The target is an antitoxin SocA-like Panacea domain-containing protein, possibly a single domain of it: MKQKERLKWFCNEILRRKLSLDDFDDKLIIQKAVYIAQKLGMDFNYNFGWHVRGVYSSALTVDIYEINDQDLEYSPSPKEREIAEKLLTIRNVFGHISRTFELISTVMYAREDRGMKDSEITEFVKIVKPWFSEKEIERAIQESYKLN

The starting binder is an antibody Fv, with a heavy chain (HC) and a light chain (LC): VH: EVQLQESGPSLVKPSQTLSLTCSVTGDSITRDAWSWIRKFPGNKLEYMGYIYYDGVTIYHPSLKSRISITRDTSKNQHYLQLSSVTTEDTATYYCANLNRGYWGEGTLVTVSA VL: DIVLTQSPATLSVTPGDSVSLSCRASQSDVLLIHWYQQKSHESPRLLIKYRSKRHSGIPSRFSGSGSGTDFTLSINSVETEDFGMYFCQQDNDFIYTFGGGTKLEIK

The site combines helical residues, including target Phe24 to Leu28 and Ser58 to Tyr65, with loop residues such as His51 to Arg53 and Trp131. At the start, CDR-H2 lies against Phe24, Asp25 and Arg53, while the LC reaches His51, Tyr56, Thr61 and Tyr65.

Numbering runs sequentially along each chain, and residues without an HC or LC label belong to the target. Every structure and outcome here comes from prediction, not experiment. Each variant is compared with the template, the best design up to that point.

## HC Tyr50→Phe

HC Tyr50, in CDR-H2, rests against Phe24 and hydrogen-bonds to Arg53. Removing its hydroxyl is predicted to destabilize the complex. The new ring keeps neither contact, suggesting that the hydrogen bond also holds it in place.

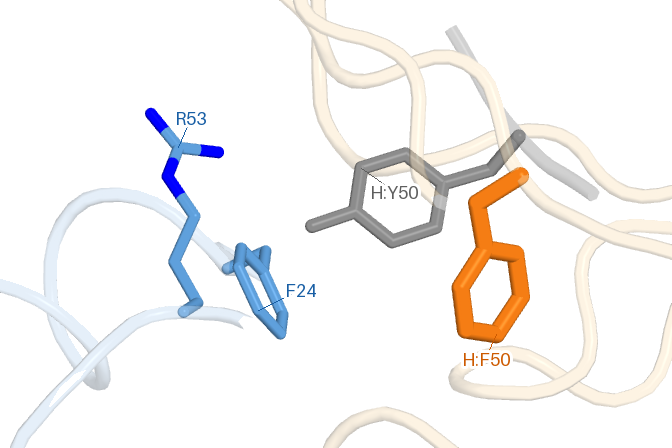
HC Tyr50→Phe near target Phe24 and Arg53, with the old side chain gray, the new one orange and target residues blue. The close-ups each come from a single predicted structure, whose polar contacts are dashed; the text goes by what most predictions agree on, which may be fewer bonds.

## HC Arg31→Lys

HC Arg31, in CDR-H1, has no persistent target contact. The swap is computed to be neutral, and the template stands. Lysine keeps the charge and likewise finds no lasting partner.

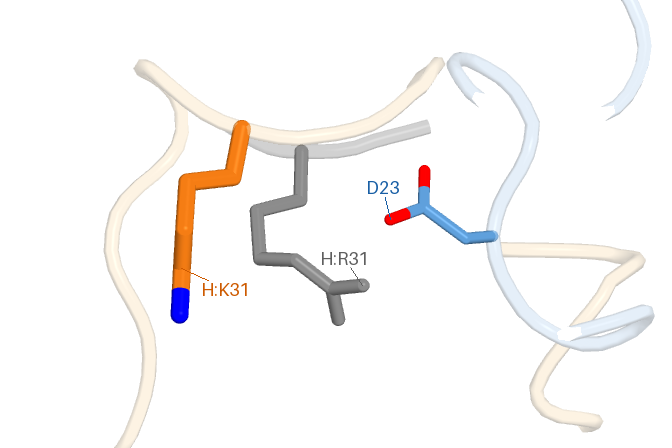
HC Arg31→Lys beside target Asp23.

## LC Leu32→Ser

LC Leu32, in CDR-L1, leans on Thr61. Predicted stability is essentially unchanged with serine, which is not kept. It only grazes Thr61, but a new hydrogen bond from LC Asn92 to Ser58 may compensate.

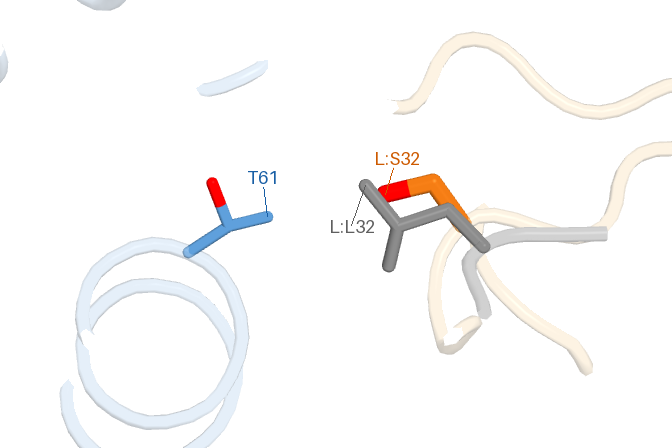
LC Leu32→Ser near target Thr61, with the old binder overlaid on the new pose.

## HC Tyr52→Leu

HC Tyr52, in CDR-H2, touches Phe24, Leu28 and Arg53 and hydrogen-bonds to Asp25. Leucine is computed to be strongly unfavorable. No reliable binding arrangement emerges, plausibly because leucine offers neither a flat ring nor a polar group.

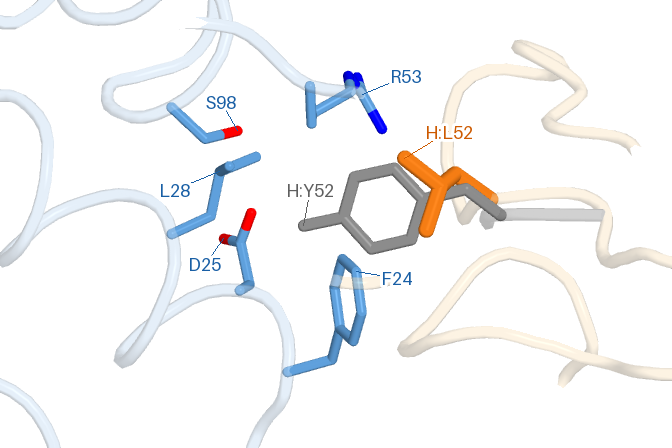
HC Tyr52→Leu among target Phe24, Asp25, Leu28, Arg53 and Ser98.

## LC Leu31→Val

LC Leu31, in CDR-L1, makes no consistent contact with the target. Valine is predicted to stabilize the complex, and this variant becomes the template. Valine has no regular partner here either, and HC Tyr52 loses touch with Arg53, so the contacts leave the gain unexplained.

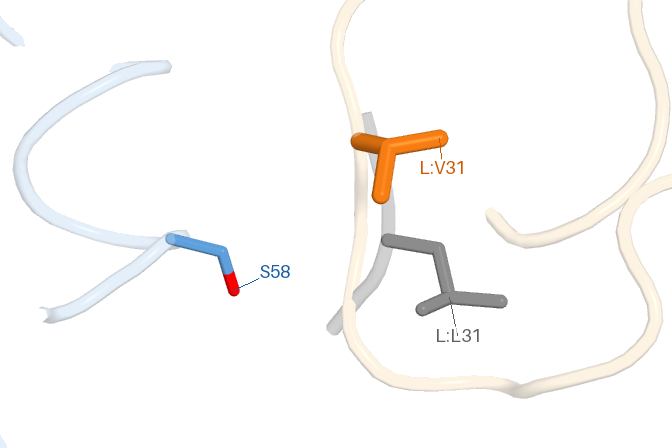
LC Leu31→Val near target Ser58.

## HC Ile58→Thr

HC Ile58, in CDR-H2, sits against Val52 and Arg53. The mutation is computed to be unfavorable. Threonine hardly reaches either residue; being smaller and more polar, it probably covers this loop less well.

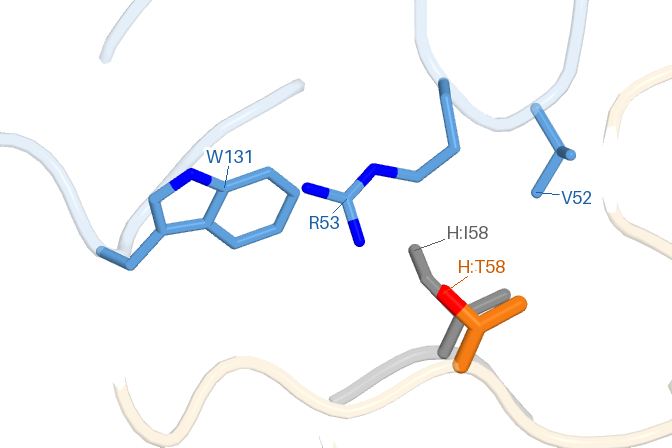
HC Ile58→Thr with target Val52, Arg53 and Trp131.

## HC Tyr52→Phe

In the current template, HC Tyr52 contacts Phe24 and Leu28 and hydrogen-bonds to Asp25 and Ser98. Phenylalanine is predicted to destabilize the complex. Its ring meets Phe24 and Arg53, but both hydrogen bonds disappear, and HC Ala33 and HC Tyr50 lose their grip on Phe24. A ring alone seems insufficient without a donor for Asp25.

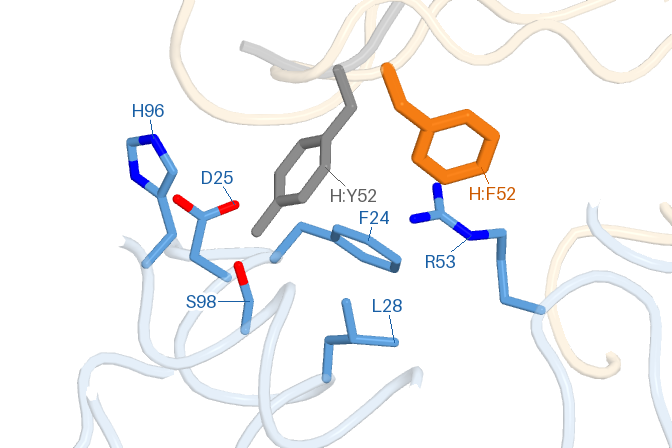
HC Tyr52→Phe with target Phe24, Asp25, Leu28, Arg53 and Ser98.

## HC Thr30→Arg and HC Tyr52→His

HC Thr30, in CDR-H1, has no regular partner, while HC Tyr52 bonds to Asp25 and Ser98 beside Phe24 and Leu28. Together the mutations are computed to be favorable, and both enter the template.

HC Arg30 makes no lasting contact. HC His52 stays against Phe24 and hydrogen-bonds to both Asp25 and Arg53, as an imidazole that can donate and accept is equipped to do. That bridge is a plausible cause, though this variant cannot separate the two mutations.

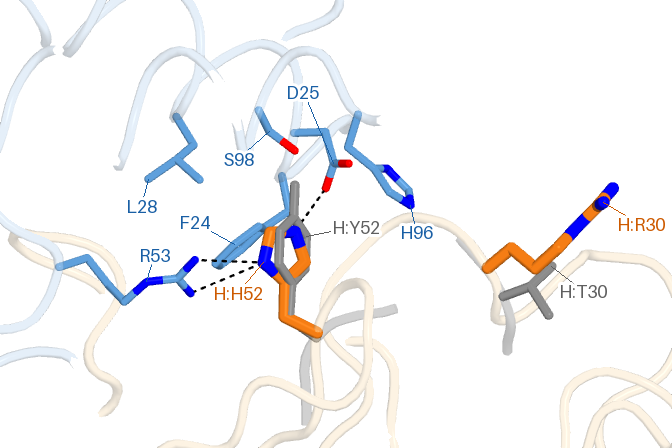
HC Tyr52→His and HC Thr30→Arg, with target Phe24, Asp25, Arg53 and Ser98.

## HC Asp54→Gly and LC Asp29→Leu

HC Asp54, in CDR-H2, now forms a salt bridge with Arg99, and LC Asp29, in CDR-L1, brushes His51 and Ser58. The pair is predicted to destabilize the complex severely, leaving no dependable pose. Losing the salt bridge may matter, but either mutation could be responsible.

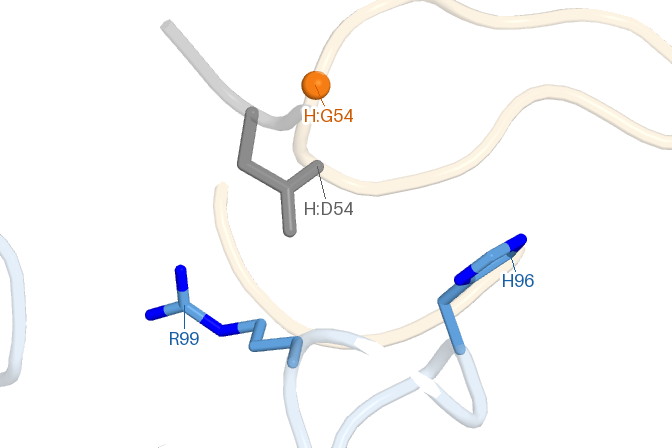
HC Asp54→Gly near target His96 and Arg99.

## LC Val31→Leu

LC Val31 now nestles against Ser58, Thr61 and Val62. Restoring leucine is computed to be unfavorable. It holds none of these contacts, so compact valine may fit this helix face more readily.

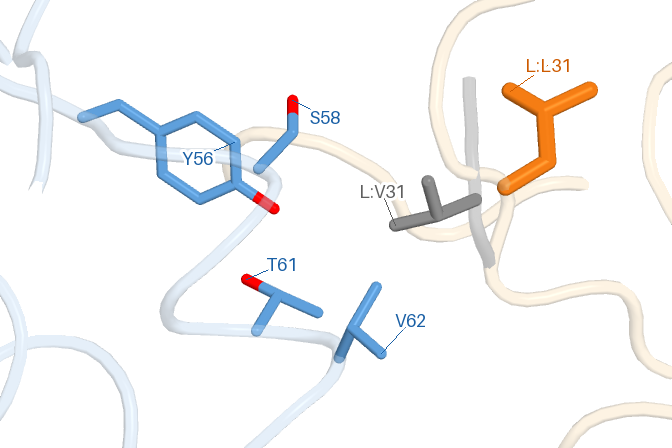
LC Val31→Leu with target Ser58, Thr61 and Val62.

## LC Val31→Leu and LC Leu32→Ile

LC Val31 touches Ser58, Thr61 and Val62, and LC Leu32 touches Thr61 and Tyr65. Changing both leaves predicted stability about level, so the template stays. LC Leu31 now reaches Val62, and LC Ile32 keeps its predecessor's partners. Isoleucine apparently offsets the cost of leucine next door, implying that these positions fit as a pair.

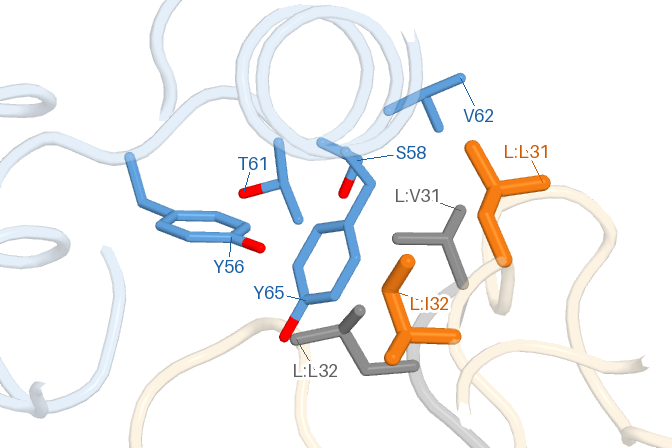
LC Val31→Leu and LC Leu32→Ile with target Ser58, Thr61, Val62 and Tyr65.

## HC His52→Asp

HC His52 lies against Phe24 and links Asp25 to Arg53. Aspartate is predicted to destabilize the complex. It retains Phe24 and forms a salt bridge with Arg53, but loses Asp25. A carboxylate cannot normally donate a hydrogen bond and would repel that acid, which likely outweighs the new ion pair.

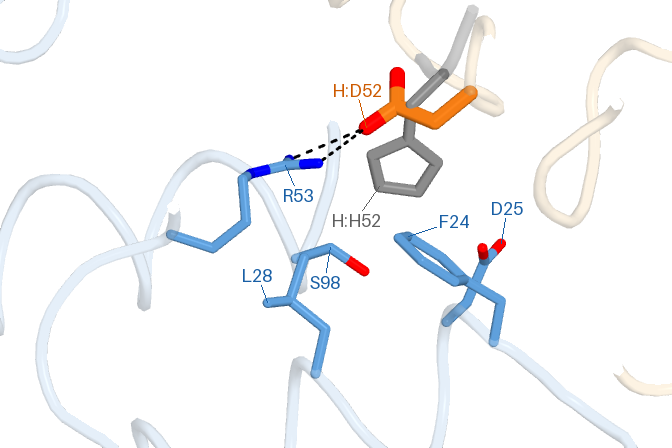
HC His52→Asp with target Phe24, Asp25 and Arg53.

## HC Gly55→Ile

HC Gly55, in CDR-H2, has no side chain and no stable target contact. Isoleucine is computed to be favorable and joins the template. It settles against Arg53 and Trp131, while HC Val56 lets go of Trp131 and HC Ile58 of Val52 and Arg53. HC Arg31 and HC Tyr53 also gain contacts with Asp25. The branched hydrocarbon probably suits the indole and the arginine's aliphatic stem, taking over its neighbors' role.

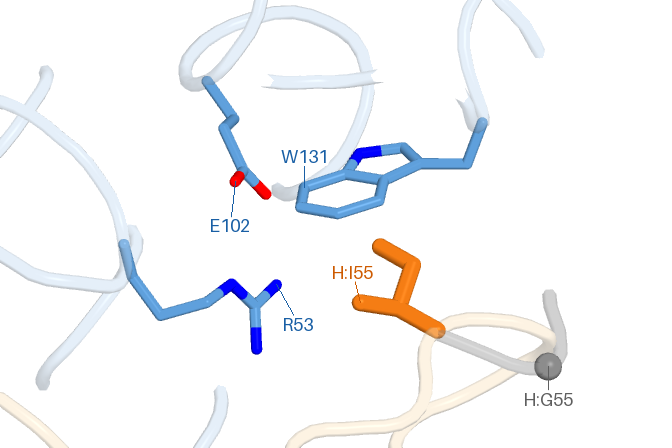
HC Gly55→Ile with target Arg53, Glu102 and Trp131, the old binder overlaid on the new pose.

## LC Val31→Glu

In this template LC Val31 contacts Ser58 and Val62. Glutamate is predicted to destabilize the complex and is dropped. It keeps only Val62 and gains no salt bridge, so its charge probably sits poorly on this uncharged patch.

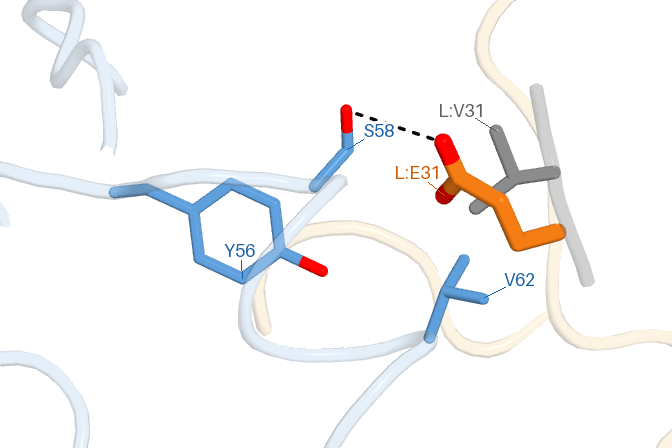
LC Val31→Glu with target Tyr56, Ser58 and Val62.

## HC Tyr50→Gly and LC Phe94→Tyr

HC Tyr50 holds Phe24 and Arg53, while LC Phe94, in CDR-L3, is surrounded by Phe24, Lys27, Leu28, Gln31, Arg53 and Tyr56. The combination is computed to be highly unfavorable. HC Gly50 loses both contacts, and LC Tyr94 meets only Phe24, Val52 and Arg53. The earlier cost of removing just the HC Tyr50 hydroxyl makes glycine a likely contributor, but the shares are unknown.

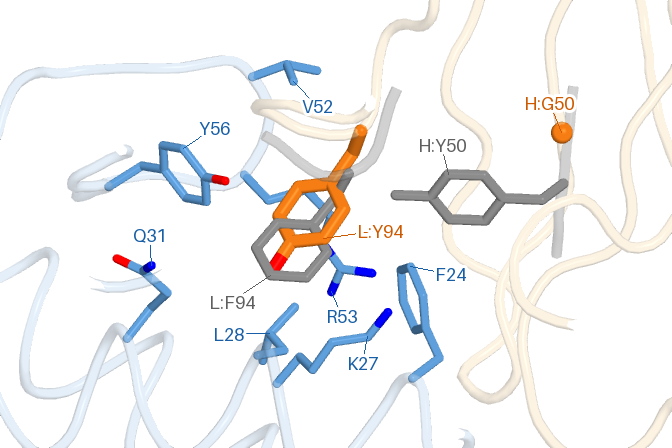
LC Phe94→Tyr and HC Tyr50→Gly with target Phe24, Lys27, Leu28, Gln31, Arg53 and Tyr56.

## HC His52→Tyr

HC His52 still touches Phe24 and bonds to Asp25 and Arg53. Returning to tyrosine, with HC Arg30 retained, is predicted to destabilize the complex. Tyrosine reaches Leu28 and bonds to Asp25 and Ser98, but not Arg53, and HC Arg31 loses its salt bridge with Asp26. This isolates an advantage for histidine in this template, probably from bridging the two opposite charges.

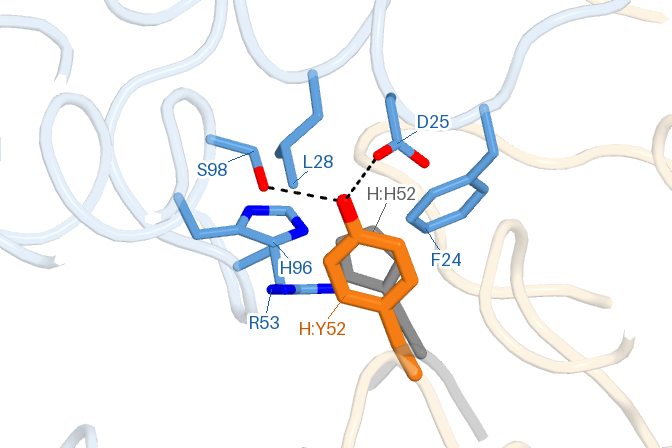
HC His52→Tyr with target Phe24, Asp25, Leu28, Arg53 and Ser98.

## LC Asp93→Glu and LC Phe94→Tyr

LC Asp93, in CDR-L3, hydrogen-bonds to His51 and touches Tyr56, while LC Phe94 fills the pocket around Phe24 and Leu28. The double mutation is computed to be unfavorable. LC Glu93 keeps the same partners. LC Tyr94 bonds to the Lys27 backbone but loses Gln31, and the salt bridge from HC Asp54 to Arg99 disappears. The added bulk may shift the fit, though neither mutation is tested alone.

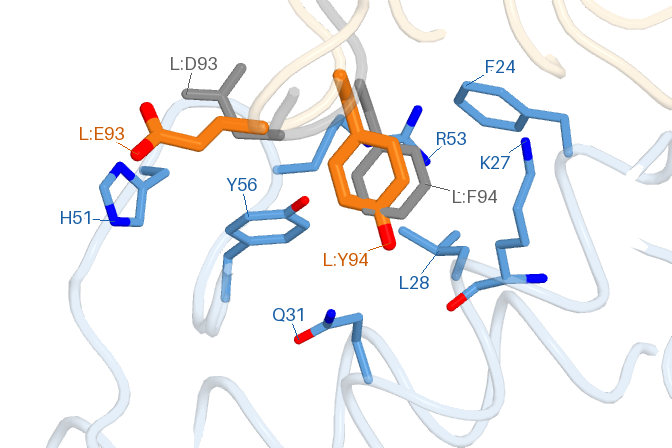
LC Phe94→Tyr and LC Asp93→Glu with target Phe24, Lys27, Leu28, Gln31, His51 and Tyr56.

## What the target wants

The best design carries HC Thr30→Arg, HC Tyr52→His, HC Gly55→Ile and LC Leu31→Val. Its interface is modelled with confidence, and it is predicted to form a much more stable complex than the starting Fv.

Its sequence is: VH: EVQLQESGPSLVKPSQTLSLTCSVTGDSIRRDAWSWIRKFPGNKLEYMGYIHYDIVTIYHPSLKSRISITRDTSKNQHYLQLSSVTTEDTATYYCANLNRGYWGEGTLVTVSA VL: DIVLTQSPATLSVTPGDSVSLSCRASQSDVVLIHWYQQKSHESPRLLIKYRSKRHSGIPSRFSGSGSGTDFTLSINSVETEDFGMYFCQQDNDFIYTFGGGTKLEIK

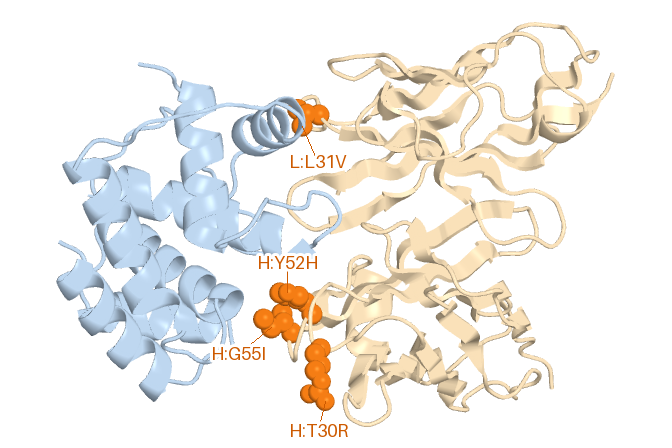
The final complex, with the target pale blue, the binder pale orange and side chains that differ from the start as orange spheres.

The predictions favor an interface centered on Phe24, Asp25 and Arg53, served by rings with well-placed polar groups: tyrosine at HC 50 to bond with Arg53, and histidine at HC 52 to join Asp25 and Arg53. They favor branched nonpolar side chains alongside, with isoleucine at HC 55 against Trp131 and valine at LC 31 against Ser58 and Val62.

The model also retains LC Phe94 in its pocket, LC Asp93 at His51 and HC Asp54 at Arg99, although these are changed only in pairs. Around the rim, HC Arg31, HC Arg100 and LC Lys49 meet the acidic stretch from Asp22 to Asp26. HC 31 and LC 32 each tolerate a substitution in the early template, and the contribution of HC Arg30 remains unknown.

The predictions argue against removing the HC Tyr50 hydroxyl, putting a purely nonpolar or acidic residue at HC 52, or placing glutamate, or leucine without a matching neighbor, at LC 31. Threonine at HC 58 is also disfavored while that position covers Val52 and Arg53.